Mutations in a minibinder designed against a Pseudomonas OmpA-like protein

The target is an OmpA-like domain-containing protein from Pseudomonas sp. TTU2014-080ASC: MRNTLVPFLLFALALSGCQTTGLSKEQRDLLQQSGFYQTDDGWMLNMSAKLLFASDSDQLSPEVKARITNITRQLLKVGINRAHLEGHTDDKGPRSYNDELSTRRAQSVANAMAEAGMDSRHITVRGVGQSKPLYDNQTSKGRSENRRVVMIVDPSHY

The starting design is a 66-residue minibinder: DDDALDWDNPEDLEEELRELQQEIRDSRRRIRESEDEQERARLEQRIVFLRDMMALMIERLRRLRQ

Co-folded model of the target and the binder:
Amino acid sequence: MRNTLVPFLLFALALSGCQTTGLSKEQRDLLQQSGFYQTDDGWMLNMSAKLLFASDSDQLSPEVKARITNITRQLLKVGINRAHLEGHTDDKGPRSYNDELSTRRAQSVANAMAEAGMDSRHITVRGVGQSKPLYDNQTSKGRSENRRVVMIVDPSHY
Amino acid sequence: DDDALDWDNPEDLEEELRELQQEIRDSRRRIRESEDEQERARLEQRIVFLRDMMALMIERLRRLRQ
Repeated sequence: MRNTLVPFLLFALALSGCQTTGLSKEQRDLLQQSGFYQTDDGWMLNMSAKLLFASDSDQLSPEVKARITNITRQLLKVGINRAHLEGHTDDKGPRSYNDELSTRRAQSVANAMAEAGMDSRHITVRGVGQSKPLYDNQTSKGRSENRRVVMIVDPSHY
Repeated sequence: DDDALDWDNPEDLEEELRELQQEIRDSRRRIRESEDEQERARLEQRIVFLRDMMALMIERLRRLRQ
């Protein structure tokens, strides 16, 4: 009684765990090749605003838009069909302005992903303004790095 | 915001390429010196992203010089 039930249950749990763990190797390899890094909150791609947006602060340059289009198509090809976009600012200027700017910048990236074929209902956008700095706002370099859009892939959906 | 790259200006692209090359060198040094696995992972993937952006800038420069 003890030996037949326990081995069968453990085998089934082990098999199920191997088949349902997060992202596949193919999906993880693509994320790494695209510049994503793994955190406790998912796979993240940090894109500095300096490199994303032309002199008009919420418009993507054509080169950047093409890059985002290509990333999105590759994600879809390996079955990654959901994304979260977070916009961030430095700590300069009014907080309400930074909340709006970060939202519009994240939305611009989301629009490019939707145009590339990702279902817009599966793309979420959040502007957090200056509330989540990663770098020292007391330095020019830190402020430049805090001005970013983060693309997030949540492995719990897969 | 006030530091946006002008993709139609070759001098801006050349200056940014030099800055990104220096940033990649600095990131590699920090990876060698860091004991924080999360920091190393973030820096390694930052280098991947920066190289992709540099490739776009190099191609844009080539087109601007035609």

The site on the target includes a loop around Gly35 and Tyr37, a strand bearing Leu45 and Met47, and the stretch from Lys50 to Ser55. Charged target residues such as Glu63, Arg67 and Glu145 border it. The binder meets this surface with an N-terminal loop and two helices. All structures and effects described here are predictions, and none rests on a binding measurement. Every mutation is in the binder, and each mutant is compared with the baseline, the best design up to that point.

The first mutant has lysine in place of Arg60, a second-helix residue that forms a salt bridge with the target's Glu63. It is more likely to bind, by the model, and becomes the baseline. Lysine keeps the same salt bridge and packing, so the contacts do not explain the gain.

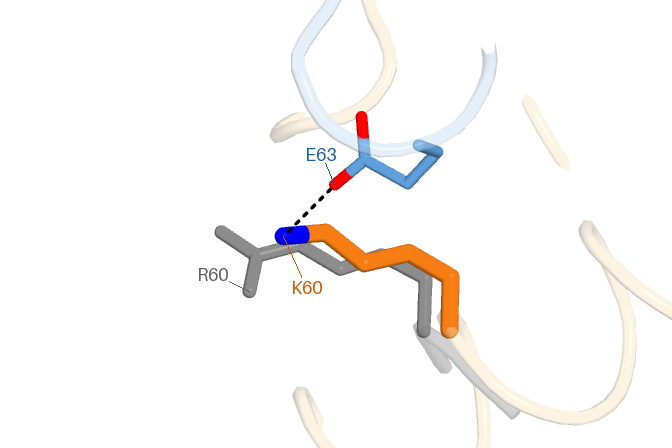
Lysine in place of Arg60 beside Glu63, with the old side chain gray, the new one orange and target residues blue. The close-ups each come from a single predicted structure, whose polar contacts are dashed; the description keeps to bonds found in a majority of the models.

Isoleucine in place of Trp7 alters a loop residue that lies against the target's Ser61, Glu63 and Val64 and hydrogen-bonds to Ser61 and the Leu51 backbone. The mutation is expected to reduce affinity sharply. Isoleucine reaches only Ser61, and the backbone hydrogen bond from the binder's Leu5 to the target's Lys50 disappears. Tryptophan's broad ring and hydrogen bonding probably anchor the loop.

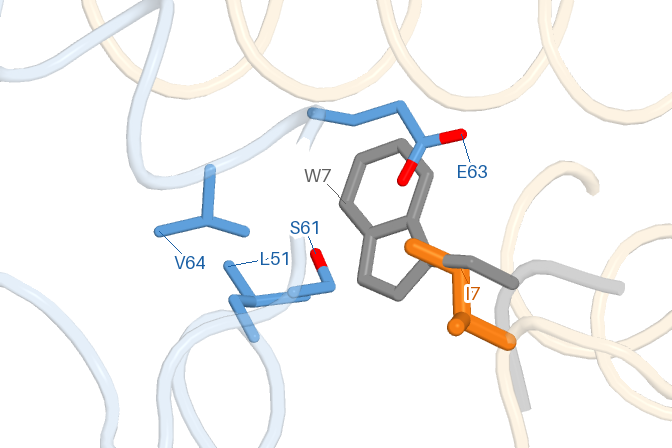
Isoleucine in place of Trp7, with the target's Leu51, Ser61, Glu63 and Val64.

On the second helix, Phe49 rests against the target's Leu45 and Met47. Tyrosine in its place is expected to enhance affinity and is carried forward. The ring keeps both contacts, while the binder's Gln45 gains hydrogen bonds to the target backbone and its Leu5 meets the target's Leu51. The hydroxyl has no evident partner, so the benefit may come from a small change in seating.

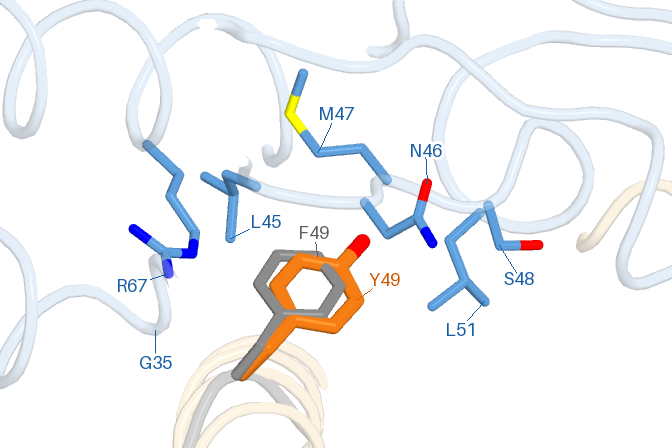
Tyrosine in place of Phe49, near the target's Leu45, Met47 and Ser48.

Lysine in place of Ala4 changes a loop residue that fits against the target's Ala54 and Ser55. By the model, this mutant is less likely to bind. The lysine only grazes the target's Lys50 and Ser55, and the binder's Leu5 again loses its backbone hydrogen bond. A long, positive side chain beside the target's lysine may displace the loop.

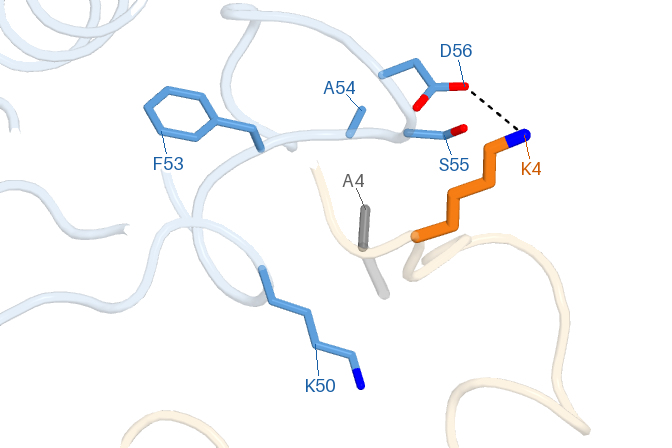
Lysine in place of Ala4, with the target's Lys50, Ala54 and Ser55.

Leu56, on the second helix, lies along the target's Arg67. Glutamate in its place is expected to reduce affinity. Despite its opposite charge, it makes no lasting contact with the arginine, and the binder's Gln45 loses its hydrogen bonds to the target backbone. Nonpolar packing along the arginine's side chain seems more useful here than charge.

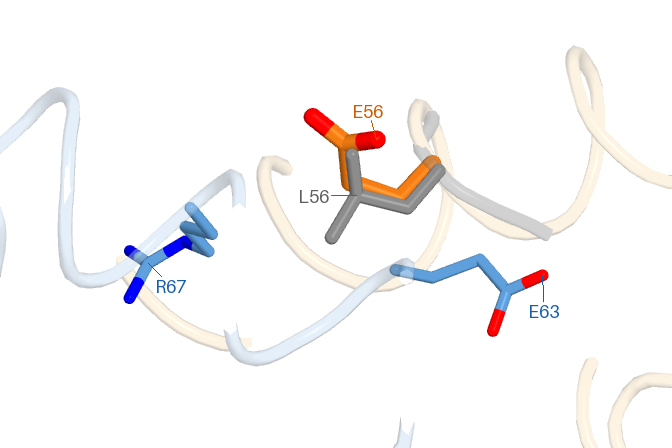
Glutamate in place of Leu56, near the target's Glu63 and Arg67.

Histidine in place of Tyr49 changes the ring that covers the target's Leu45 and Met47. Predicted affinity is about the same, and tyrosine stays. Histidine gives up Met47 but hydrogen-bonds to the target's Arg67 and Asn46 backbone, so polar contacts may compensate for lost packing.

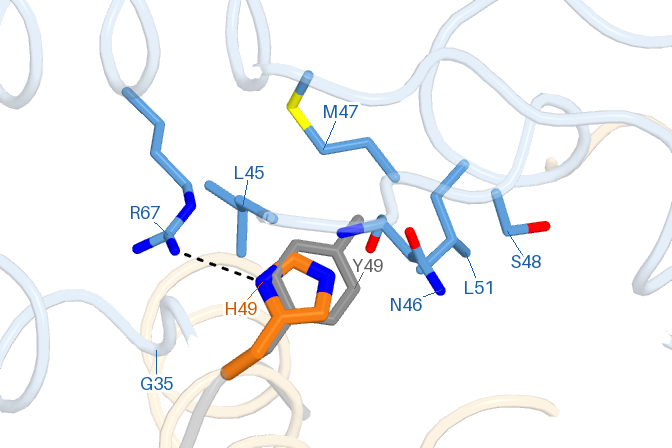
Histidine in place of Tyr49, with the target's Leu45, Asn46, Met47 and Arg67.

The next mutant combines alanine in place of Gln45 with asparagine in place of Asp52, both on the second helix. The glutamine lies across the target's Gln32 and Gly35 to Tyr37, hydrogen-bonding to the backbone, while the aspartate forms a salt bridge with the target's Arg67. The pair is more likely to bind, by the model, and becomes the baseline. Alanine sits against Gly35 and Tyr37, and asparagine stays beside Arg67 while hydrogen-bonding to the target's Gln33 backbone. The binder's Arg42 and Val48 also gain contacts. The helix may settle closer to the target, although neither mutation can be credited alone.

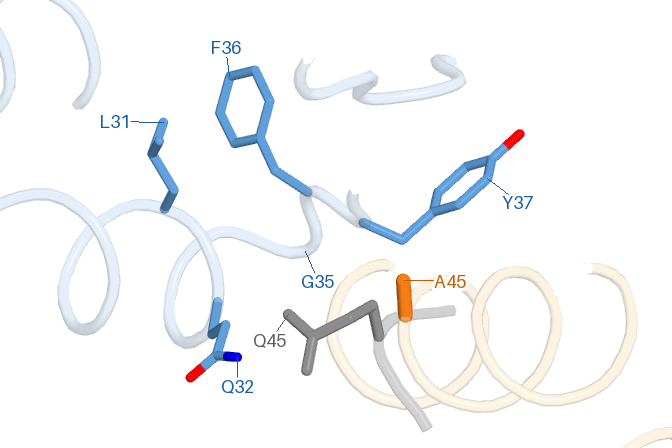
Alanine in place of Gln45, with the target's Gln32, Gly35, Phe36 and Tyr37.

On the first helix, Leu20 just reaches the target's Leu51. With histidine in its place, the mutant is about as likely to bind, by the model, and is not kept. Histidine meets Leu51 more fully, but the binder's Met57 loses contact with that residue, which may cancel any benefit.

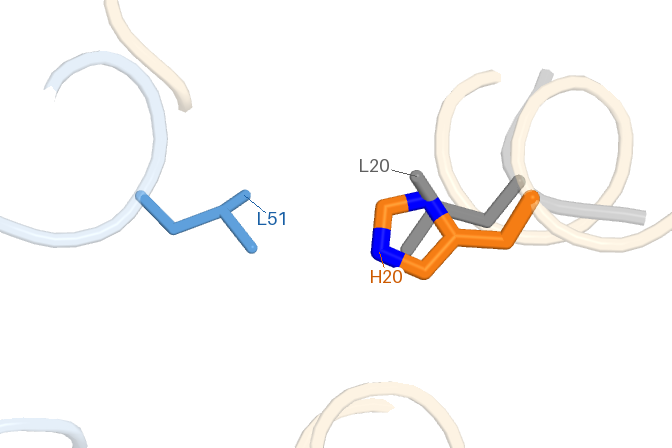
Histidine in place of Leu20, beside the target's Leu51.

Glutamate in place of Ala41 alters a second-helix residue that brushes the target's Tyr37. Expected affinity hardly moves, and alanine remains. The glutamate only skims the target's Tyr37 and Gln38, as might be expected at the rim of an interface.

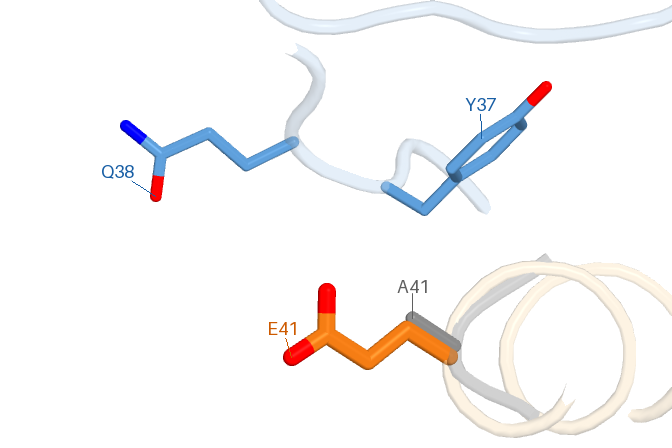
Glutamate in place of Ala41, near the target's Tyr37 and Gln38.

Glycine in place of Ala45 removes the methyl group that meets the target's Gly35 and Tyr37. The model finds binding about equally likely, so the baseline stands. Glycine makes only faint contact with the target's Gly35 and Phe36, suggesting that the methyl's packing contributes little.

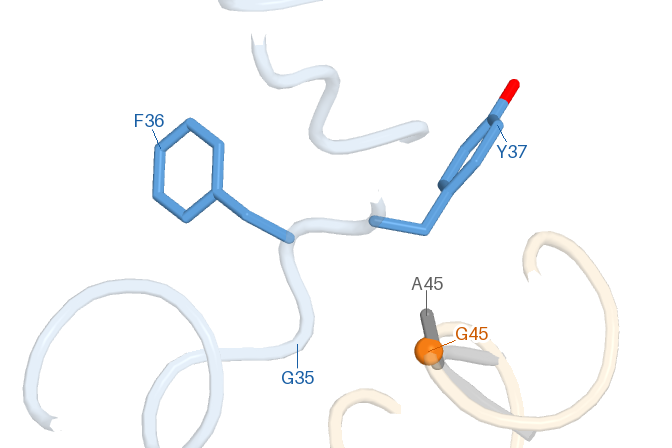
Glycine in place of Ala45, facing the target's Gly35, Phe36 and Tyr37.

In the loop, Leu5 touches the target's Leu51 and shares a backbone hydrogen bond with its Lys50. Glutamate in its place makes the design much less likely to bind, by the model. The backbone bond survives, but the Leu51 contact goes, as do the hydrogen bonds from the binder's Trp7. Burying leucine against leucine probably holds the loop in a way that a charged side chain cannot.

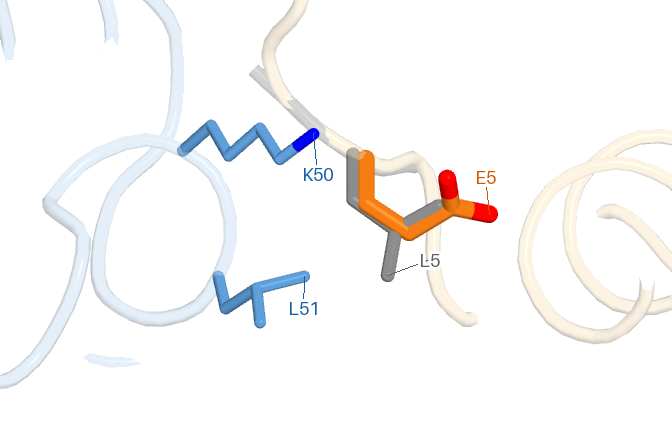
Glutamate in place of Leu5, with the target's Lys50 and Leu51.

Glutamate in place of Asp1, which lightly contacts the target's Arg147, is next paired with glycine in place of Ala45, beside the target's Gly35 and Tyr37. No clear change in affinity is expected, and neither is kept. The glutamate forms salt bridges with the target's Arg105 and Arg147 but also approaches its Asp56 and Asp90, so attraction and repulsion may balance. Glycine again makes little contact.

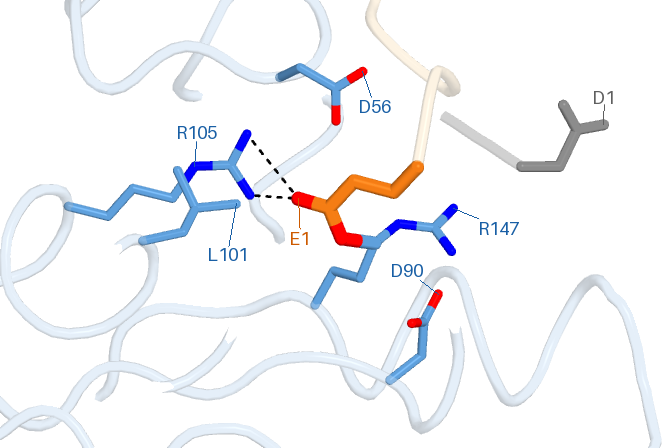
Glutamate in place of Asp1, among the target's Asp56, Asp90, Arg105 and Arg147.

Another mutant has glutamine in place of Ala4, which adjoins the target's Ala54 and Ser55, and valine in place of Arg46, the second-helix salt-bridge partner of the target's Glu145. Together they are expected to reduce affinity greatly. Glutamine keeps Ala54 and hydrogen-bonds to the Ser55 backbone, but valine loses touch with the target, and the binder's Leu5 and Trp7 both shed contacts. The missing salt bridge, a disturbed loop or both could be responsible.

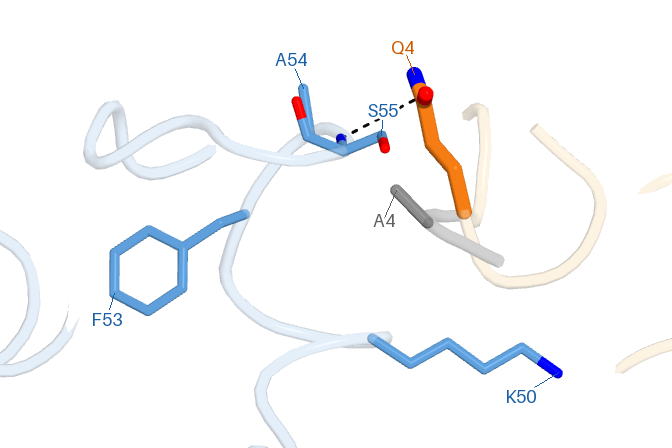
Glutamine in place of Ala4, with the target's Lys50, Ala54 and Ser55.

Alanine in place of Glu23, a first-helix residue that now only brushes the target's Lys141, comes with isoleucine in place of Met57, a second-helix residue touching the target's Leu51. Binding is about as likely as before, by the model, and the baseline is retained. Neither new side chain stays in contact with the target, so both original contacts appear dispensable.

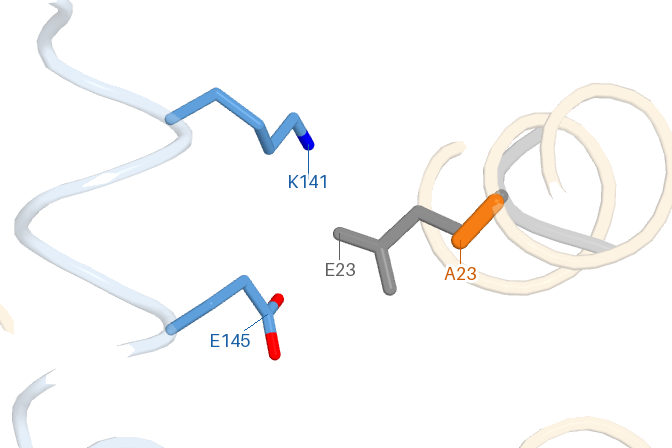
Alanine in place of Glu23, near the target's Lys141 and Glu145.

Val48, on the second helix, rests against the target's Gln33 and Gly35. Isoleucine in its place leaves expected affinity essentially unchanged and is not adopted. It touches the same residues, and its extra carbon apparently finds nothing more to bury.

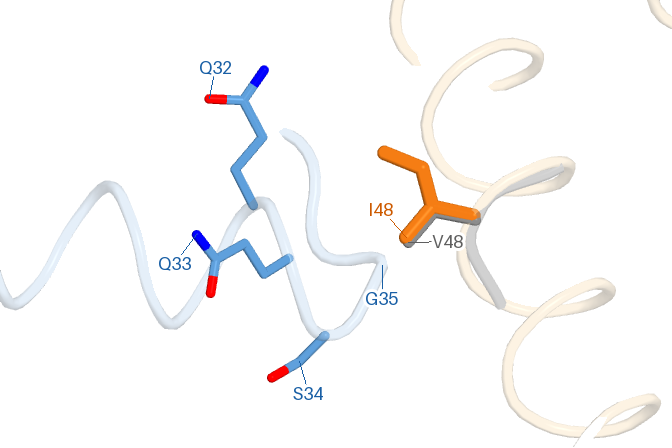
Isoleucine in place of Val48, beside the target's Gln33 and Gly35.

Glycine in place of Ala45 is then combined with isoleucine in place of Met57, changing residues that meet the target's Gly35 and Tyr37 and its Leu51, respectively. The model rates this mutant level with the baseline, which stays. Both positions lose packing, and the binder's Leu5 also slips from Leu51. Losing that contact therefore need not be costly, and the earlier glutamate at position 5 may have done harm through its charge or its effect on the binder's Trp7.

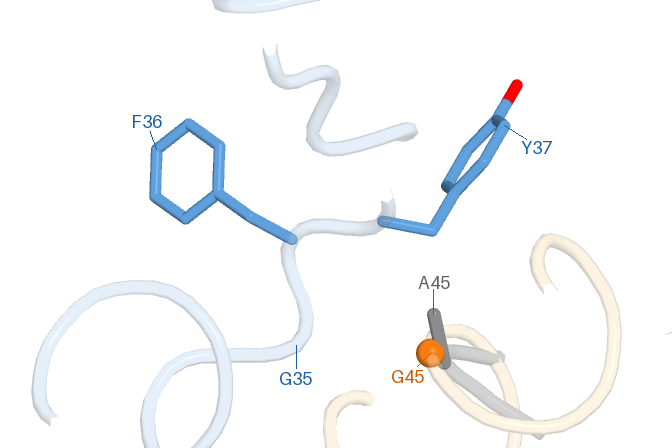
Glycine in place of Ala45, with the target's Gly35, Phe36 and Tyr37.

Leucine in place of Asp1, at the edge of the target's Arg147, accompanies asparagine in place of Glu19, which forms a salt bridge from the first helix to the target's Lys50. Predicted affinity is little affected, and the pair is set aside. Leucine does not engage the target, and asparagine only grazes Lys50. The binder's Glu16 also pairs with that lysine, perhaps making Glu19 redundant.

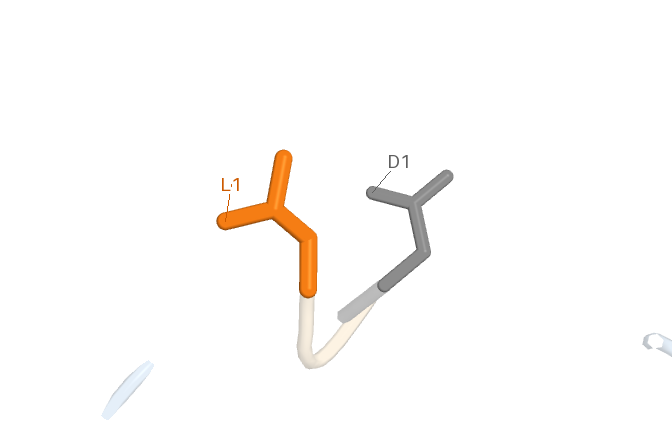
Leucine in place of Asp1, with no target residue close enough to be drawn.

Lysine in place of Arg42 and lysine in place of Leu56 both alter the second helix. The arginine lies against the target's Tyr37 and Leu134 and hydrogen-bonds to its Tyr135, while the leucine flanks the target's Arg67. This mutant is less likely to bind, by the model. The binder's Lys42 keeps only Tyr37, and its Lys56 scarcely reaches Arg67, which may repel it. Either change could account for the decline.

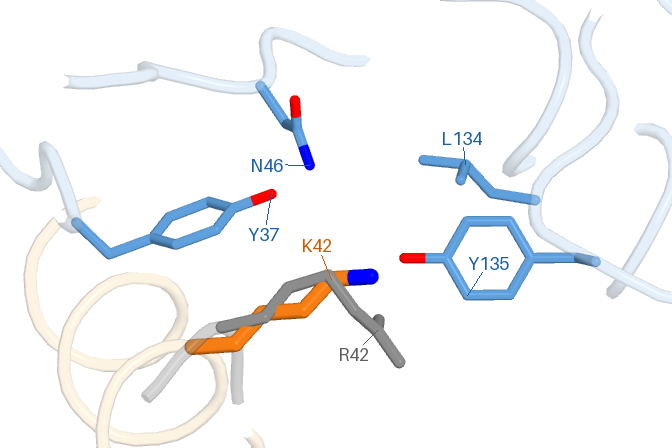
Lysine in place of Arg42, with the target's Tyr37, Leu134 and Tyr135.

Proline in place of Asp26, a first-helix residue just within reach of the target's Lys141, is paired with isoleucine in place of Leu56, beside the target's Arg67. Affinity is expected to be much the same, and the baseline holds. Proline makes no lasting target contact, while isoleucine preserves the packing against Arg67, consistent with a preference for nonpolar side chains there.

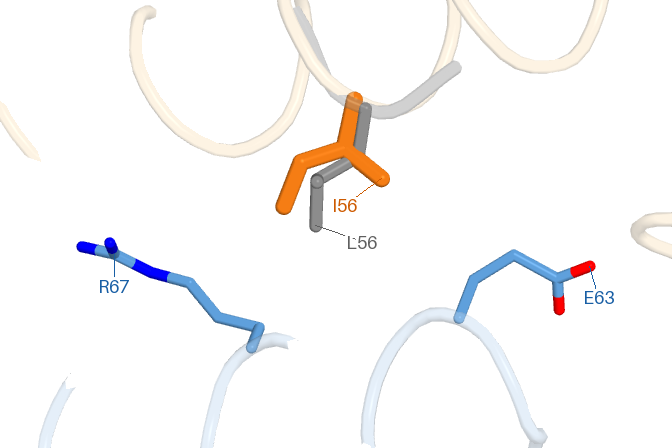
Isoleucine in place of Leu56, near the target's Glu63 and Arg67.

The best design thus carries alanine in place of Gln45, tyrosine in place of Phe49, asparagine in place of Asp52 and lysine in place of Arg60. By the model, it is far more likely to bind than the starting design, and its interface is predicted with confidence.

Its sequence is: DDDALDWDNPEDLEEELRELQQEIRDSRRRIRESEDEQERARLEARIVYLRNMMALMIEKLRRLRQ

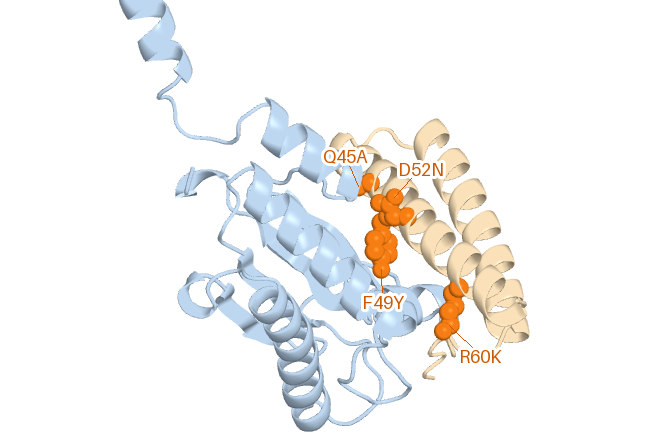
The final complex, with the target pale blue, the binder pale orange and the side chains that differ from the start as orange spheres.

For this target, the predictions favor a binder loop with tryptophan at position 7, against the target's Ser61, Glu63 and Val64, leucine at 5, beside its Leu51, and alanine at 4, against its Ala54 and Ser55. On the second helix, they favor tyrosine or histidine at 49, over the target's Leu45, leucine or isoleucine at 56, along its Arg67, and lysine at 60, opposite its Glu63. A small residue at 45 together with asparagine at 52 also suits the site. The binder's Arg42 and Arg46 seem worth keeping, although each was changed only alongside another mutation.

The predictions argue against isoleucine at binder position 7, charge at 5 or 56, and probably long side chains at 4. Binder positions 1, 19, 20, 23, 26, 41, 48 and 57 tolerate the changes tried, and extra charged contacts at the rim bring no expected gain in affinity.